How does a protein grip a surface where greasy side chains lie among serines, charged groups and exposed backbone? It has to cover the nonpolar parts without stranding polar groups away from water. That is the problem posed by this site on the protein component of ribonuclease P from Burkholderiaceae, where a helix, strands and loops meet.

The target sequence: MRVAPKVAKDSQCNELKSARIQALLRTRSISSEAWAVYADSKERGNLDLGLAIAKKLAKRAVDRNRLKRAARELARKGSLGNFSELVVRLKQPVGRSTHGRLRNFEYQQLKAQLQGLIS

The starting binder, a 126-residue nanobody: QVQLQESGGGLVQPGGSLRLSCAASGFTFSYFKMYWVRQAPEKGLEWVSTISHNGNEIYYKDSVKGRFTVSRDNAKNTLYLQMNSLKPEDAAQYYCAKASLGFPGDEFLPRLTFYRGQGTQVTVSS

Computed backbone of the complex, before any changes:
């Protein structure tokens, strides 16, 4: 059963609409152990960003929001070339050895992985 | 800084074999999907193969399926391409690549850019 990813709102980046997020999720991605990243080029000046951090993979809202904030910051600071649409999707559960809680060591590893895809 | 260094190219007769290696440094190799691409003279970059971070998902260009085998050794930070039954059309500069949306890199798949090494030449005598 598919659960639509929650799209986070951020005043620094334009928000991708849910239908466009779903369309991009059907295309090829670049990926790491924990992340998949989908990109497209459109004739737009600003970056449109979609964040697919499913509740089943990050059950605590505070953890999802922490990851969303990190992804927005990395996308804003990254050198994205000609891409103007980006979807960032979490691929694996967080907190597997910490009772479902995203602790700082794991958080830094997740940031490093994502930075390696979009910087 | 991402660094990739290919080796193992050379001159081979049709039907021969070569094994390419790619040494990776400057990033955590085991986190990332890796690619082999090639470029023949006066042609664009051509995708050859993709391997997932743990080696469990592998894809090939149709024309090399059954002849080429990609693998990786995450403990040695090394990517490999075993090329058997080589044909003249396989002659090219071969590159290993890591995908990124970053500014540097050549683009050979839609919407993506790639870091690559200096490449290693594969020549197949006719």

Residues are numbered sequentially along each chain, not by an antibody scheme. However plausible they seem, the structures and binding effects here are all computed, not measured.

In the first trial, how should L to I at position 101, in the binder's CDR3 loop, rank against the starting design?

Result: Above it in predicted binding, so the mutation stays. Both side chains lie against target V37, A39 and L86. Isoleucine trades target F83 and I118 for I30, and adds a backbone hydrogen bond with S119 to the one with L117. Branching nearer the backbone may suit this nonpolar patch.

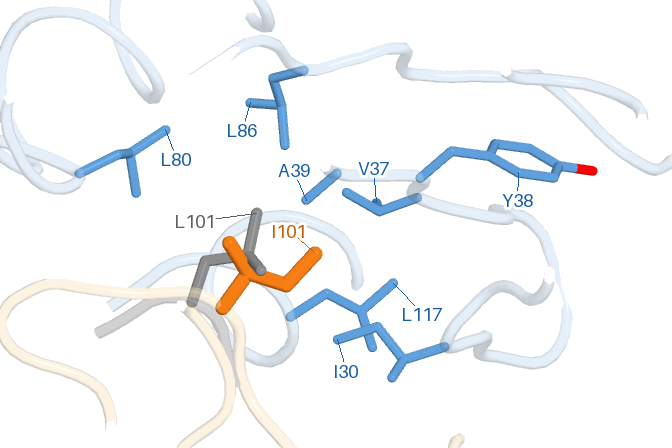
L to I at position 101, with the old side chain gray, the new one orange, and target residues including I30, V37 and L86 blue. Here and below, any dashes link polar atoms that lie close in one sampled model; the description keeps to bonds found in a majority of the models.

Is the effect on affinity of A to P at position 99, in CDR3, positive, negative or null?

Result: Strongly negative, by prediction. Alanine rests against target I30, whereas the proline variant cannot be placed reliably. Proline restricts the backbone and removes an amide hydrogen, which may distort the loop.

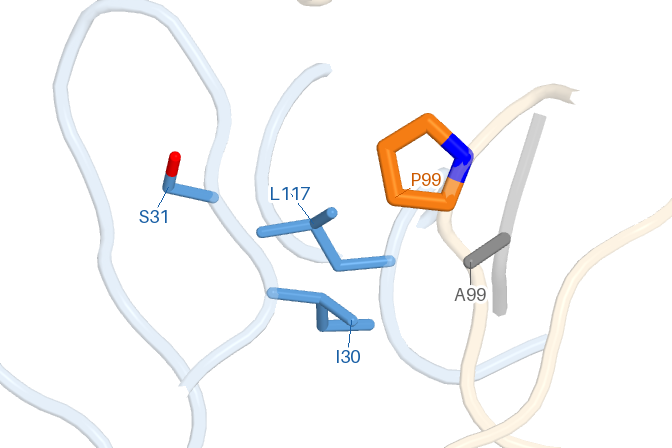
A to P at position 99, with target I30, S31 and L117.

Does L to F at position 112, in CDR3, weaken or strengthen the association?

Result: It strengthens the modelled association and is carried forward. Leucine meets only target I30, while phenylalanine also reaches S29 and A39, suggesting that the ring covers more of this surface. Elsewhere, binder I101 gains target I118, and binder S100 loses its hydrogen bond to target S119.

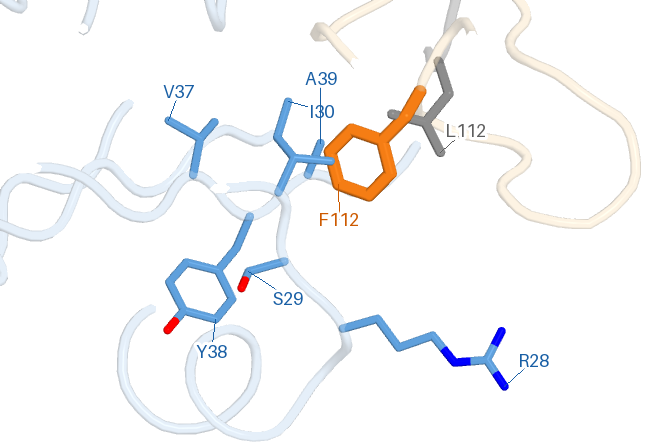
L to F at position 112, with target S29, I30 and A39.

Does G to R at position 102, in CDR3, give a poorer binder than the best design so far?

Result: Yes, a far poorer one is predicted. Either residue only grazes target S79 and L80, so the contacts do not explain the drop. Perhaps the loop needs glycine's flexibility.

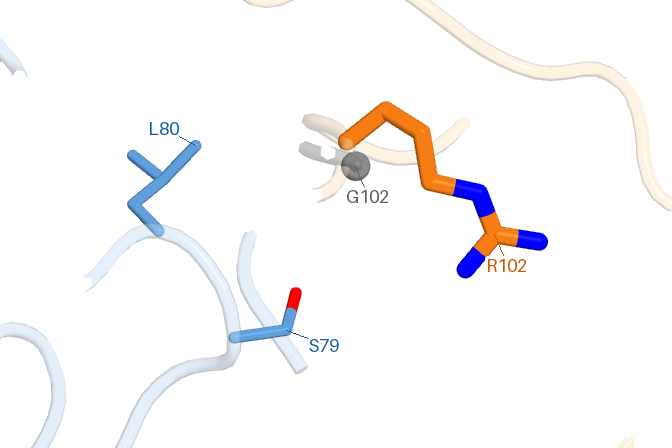
G to R at position 102, with target S79 and L80.

Can we make F to L at position 32, in CDR1, without losing binding?

Result: No, predicted binding falls sharply. Phenylalanine spans target S32 and the helix residues Q113, G116 and L117; leucine keeps only G116 and L117. Among other shifts, binder Y31 loses its backbone hydrogen bond with target E33 and bonds to target Q109. Glycine leaves a flat spot on a helix, which a ring probably covers better.

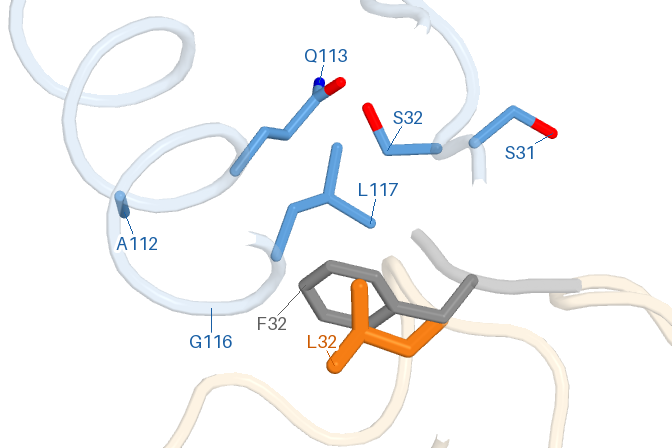
F to L at position 32, with target S32, Q113, G116 and L117.

Where does F to I at position 32 rank against the best design so far?

Result: Far below it in computed binding. Of the ring's target partners, only L117 remains, although binder Y31 picks up target Q109. Being hydrophobic is apparently not enough here.

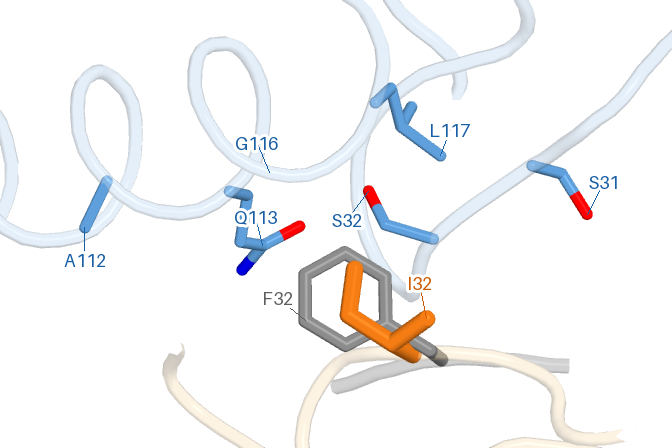
F to I at position 32, with target Q113, G116 and L117.

Is F to L at position 103, in CDR3, positive, negative or null for affinity?

Result: About null in the prediction, so phenylalanine stays. Both residues lean on target L80, a contact that seems not to need a ring. Binder K33 gains a hydrogen bond to target S31 without evident benefit.

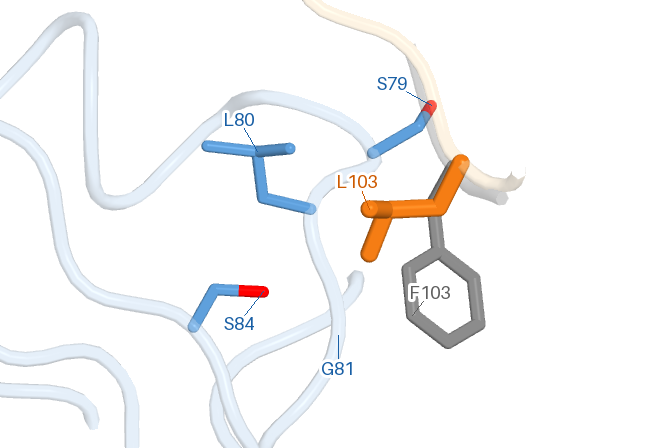
F to L at position 103, with target S79 and L80.

Does Y to Q at position 35, in CDR1, loosen or tighten the association?

Result: It is predicted to loosen it greatly. Tyrosine only brushes target S29 and I30, yet the glutamine variant finds no trustworthy bound arrangement. Such light contacts cannot explain this; the ring may support the binder's own structure.

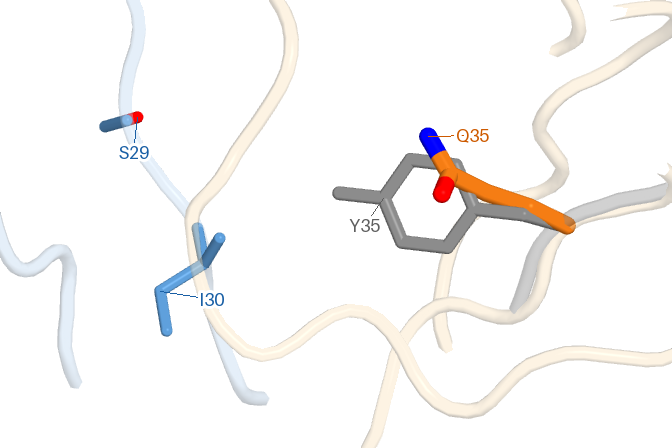
Y to Q at position 35, overlaid on the earlier design's pose, with target S29 and I30.

Does F to Y at position 32 make a poorer binder than the best design so far?

Result: Yes, much poorer by prediction. Phenylalanine's seat on target S32, Q113, G116 and L117 gives way to an uncertain placement. The added hydroxyl may lack room or a hydrogen-bonding partner.

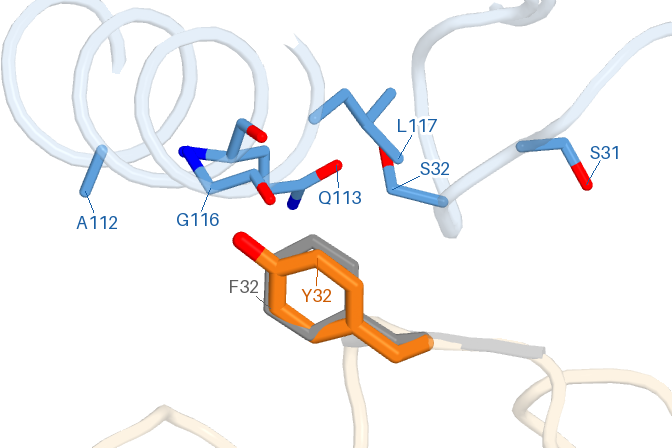
F to Y at position 32, overlaid on the earlier design's pose, with target Q113, G116 and L117.

Can we introduce Y to F at position 35 without worrying about binding?

Result: No, binding is expected to drop. The light touch on target S29 and I30 no longer persists. Since the loss is milder than with glutamine, both ring and hydroxyl plausibly contribute.

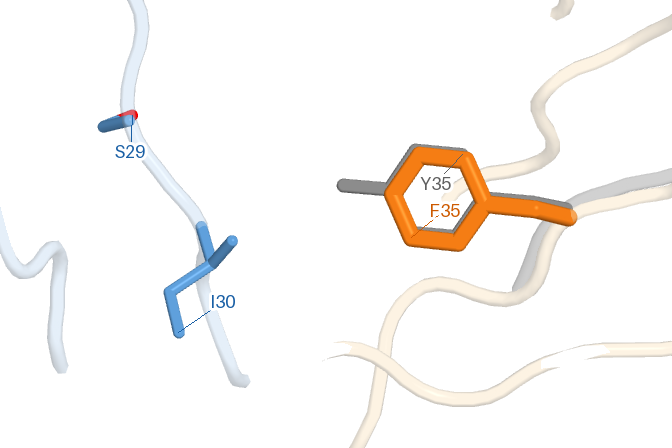
Y to F at position 35, with target S29 and I30.

How does a trial pairing F to H at position 103 with R to V at position 111, both in CDR3, rank against the best design so far?

Result: Roughly level in predicted binding, and neither mutation is kept. Position 103 moves from target L80 to S79, where histidine hydrogen-bonds to the backbone. Valine loses arginine's salt bridge with target D40 but still touches A39 and D40, and adds S41. Either the bridge matters little or the changes offset each other.

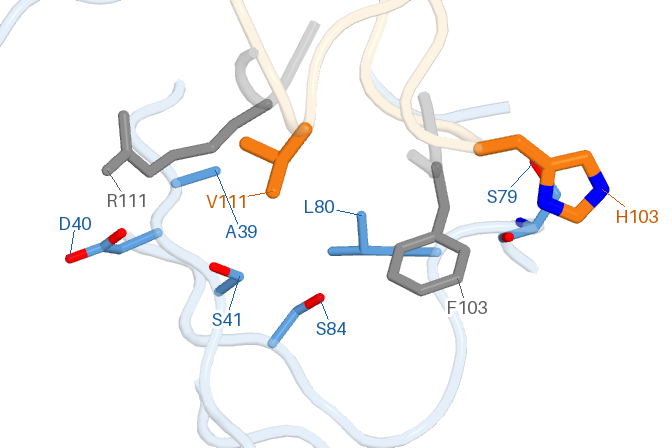
F to H at position 103 and R to V at position 111, with target D40, S41, S79 and L80.

Is the joint effect of K to E at position 33, in CDR1, and I to L at position 101 positive, negative or null?

Result: Positive for predicted affinity, and both mutations are carried forward. Glutamate keeps lysine's backbone pairing with target S31, adds a hydrogen bond to that residue's backbone, and settles against target I30 and S31. The restored leucine holds target L80, L86, I118 and the L117 backbone bond but releases I30 and V37. Binder F112 exchanges target S29 for V37. Glutamate's new contacts are a tempting explanation, but no variant isolates that mutation.

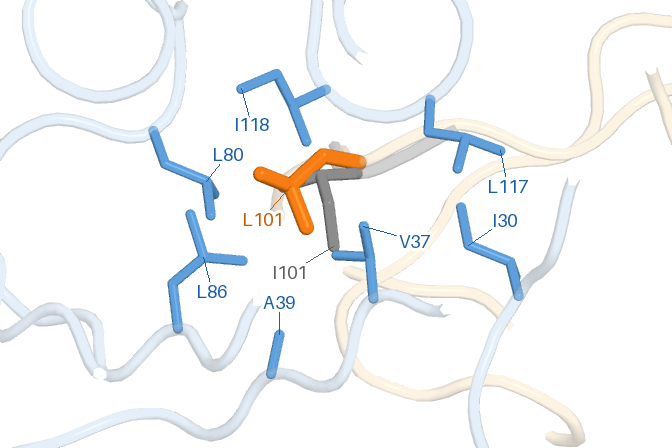
I to L at position 101, with target L80, L86, L117 and I118.

Do F to R at position 32 and E to D at position 33 together weaken or strengthen the association?

Result: They severely weaken it in the model. Before, binder F32 covers the target helix and binder E33 holds target S31; afterward, no dependable pose emerges. A charge on a nonpolar patch could be responsible, as could aspartate's shorter reach.

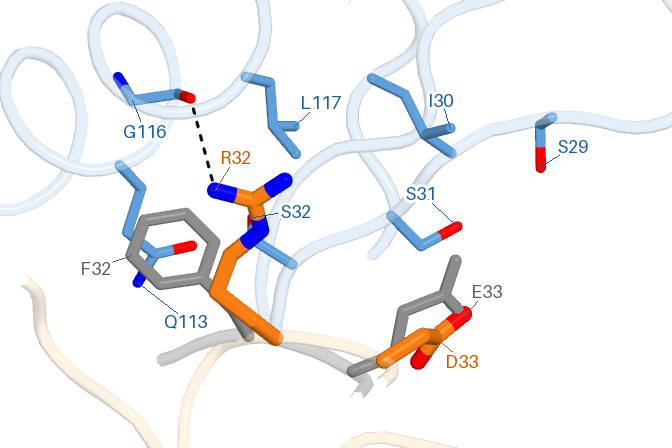
F to R at position 32 and E to D at position 33, with target I30, S31, G116 and L117.

Is the variant with F to L at position 112 a poorer binder than the best design so far?

Result: Yes, it is predicted to be poorer. The ring by now covers target I30, V37, Y38 and A39, while leucine reaches only I30. Binder L101 also loses target L86, and binder R111 loses target A39 and D40, so the ring may steady its neighbours.

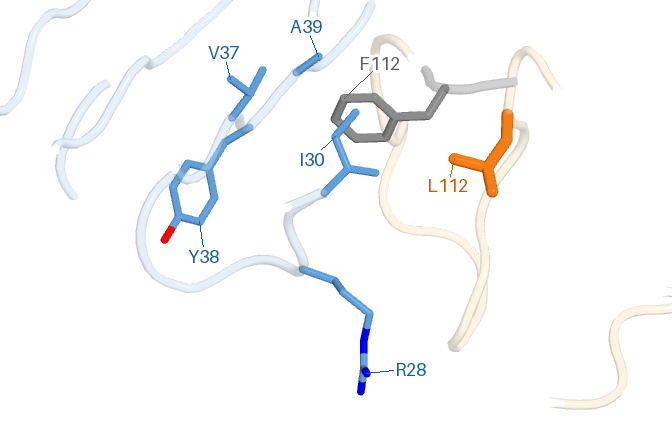
F to L at position 112, with target I30, V37, Y38 and A39.

Can we make F to N at position 32 and keep binding intact?

Result: No, a large loss is expected. Asparagine holds none of the ring's target contacts steadily, probably being too small and polar. Gains elsewhere, including a hydrogen bond from binder Y31 to target Q109, do not compensate.

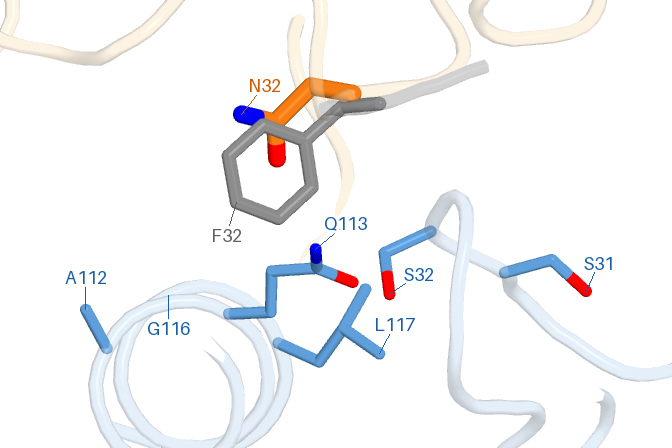
F to N at position 32, with target S32, Q113, G116 and L117.

The best design overall comes from the twelfth trial and is predicted to bind far better than the start, with a confidently modelled interface. It carries K to E at position 33 and L to F at position 112, with position 101 back at leucine.

Its sequence: QVQLQESGGGLVQPGGSLRLSCAASGFTFSYFEMYWVRQAPEKGLEWVSTISHNGNEIYYKDSVKGRFTVSRDNAKNTLYLQMNSLKPEDAAQYYCAKASLGFPGDEFLPRFTFYRGQGTQVTVSS

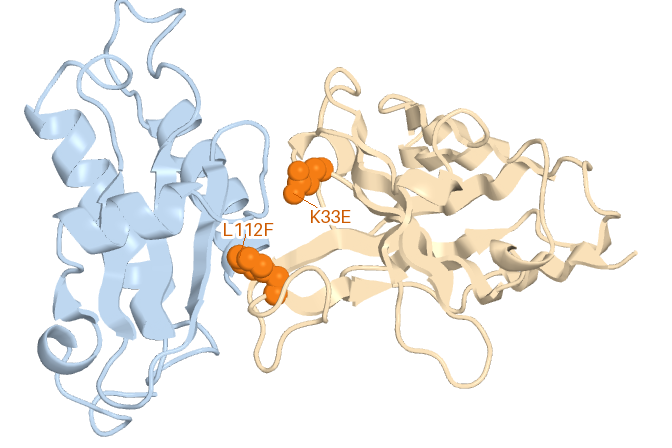
The final complex, with the target pale blue, the binder pale orange, and the changed binder side chains E33 and F112 as orange spheres.

What, then, does this target want? The predictions favor phenylalanine at binder position 32, against the target helix at G116 and L117, and at position 112, across target I30 and the strand from V37 to A39. They favor leucine or isoleucine at binder position 101, beside target L86 and I118 and backbone-bonded to L117. Binder Y31 and E33 pair with the target backbone at E33 and S31 respectively, though the binder's glutamate is favored only as tested, alongside L101.

Binder positions 103 and 111 appear to tolerate the mutations tried. The predictions argue against swapping binder F32 for an aliphatic or polar residue, even tyrosine, and against shrinking F112 to leucine. They also disfavor proline at 99, arginine at 102 and either replacement of Y35, even though these binder positions make little contact with the target.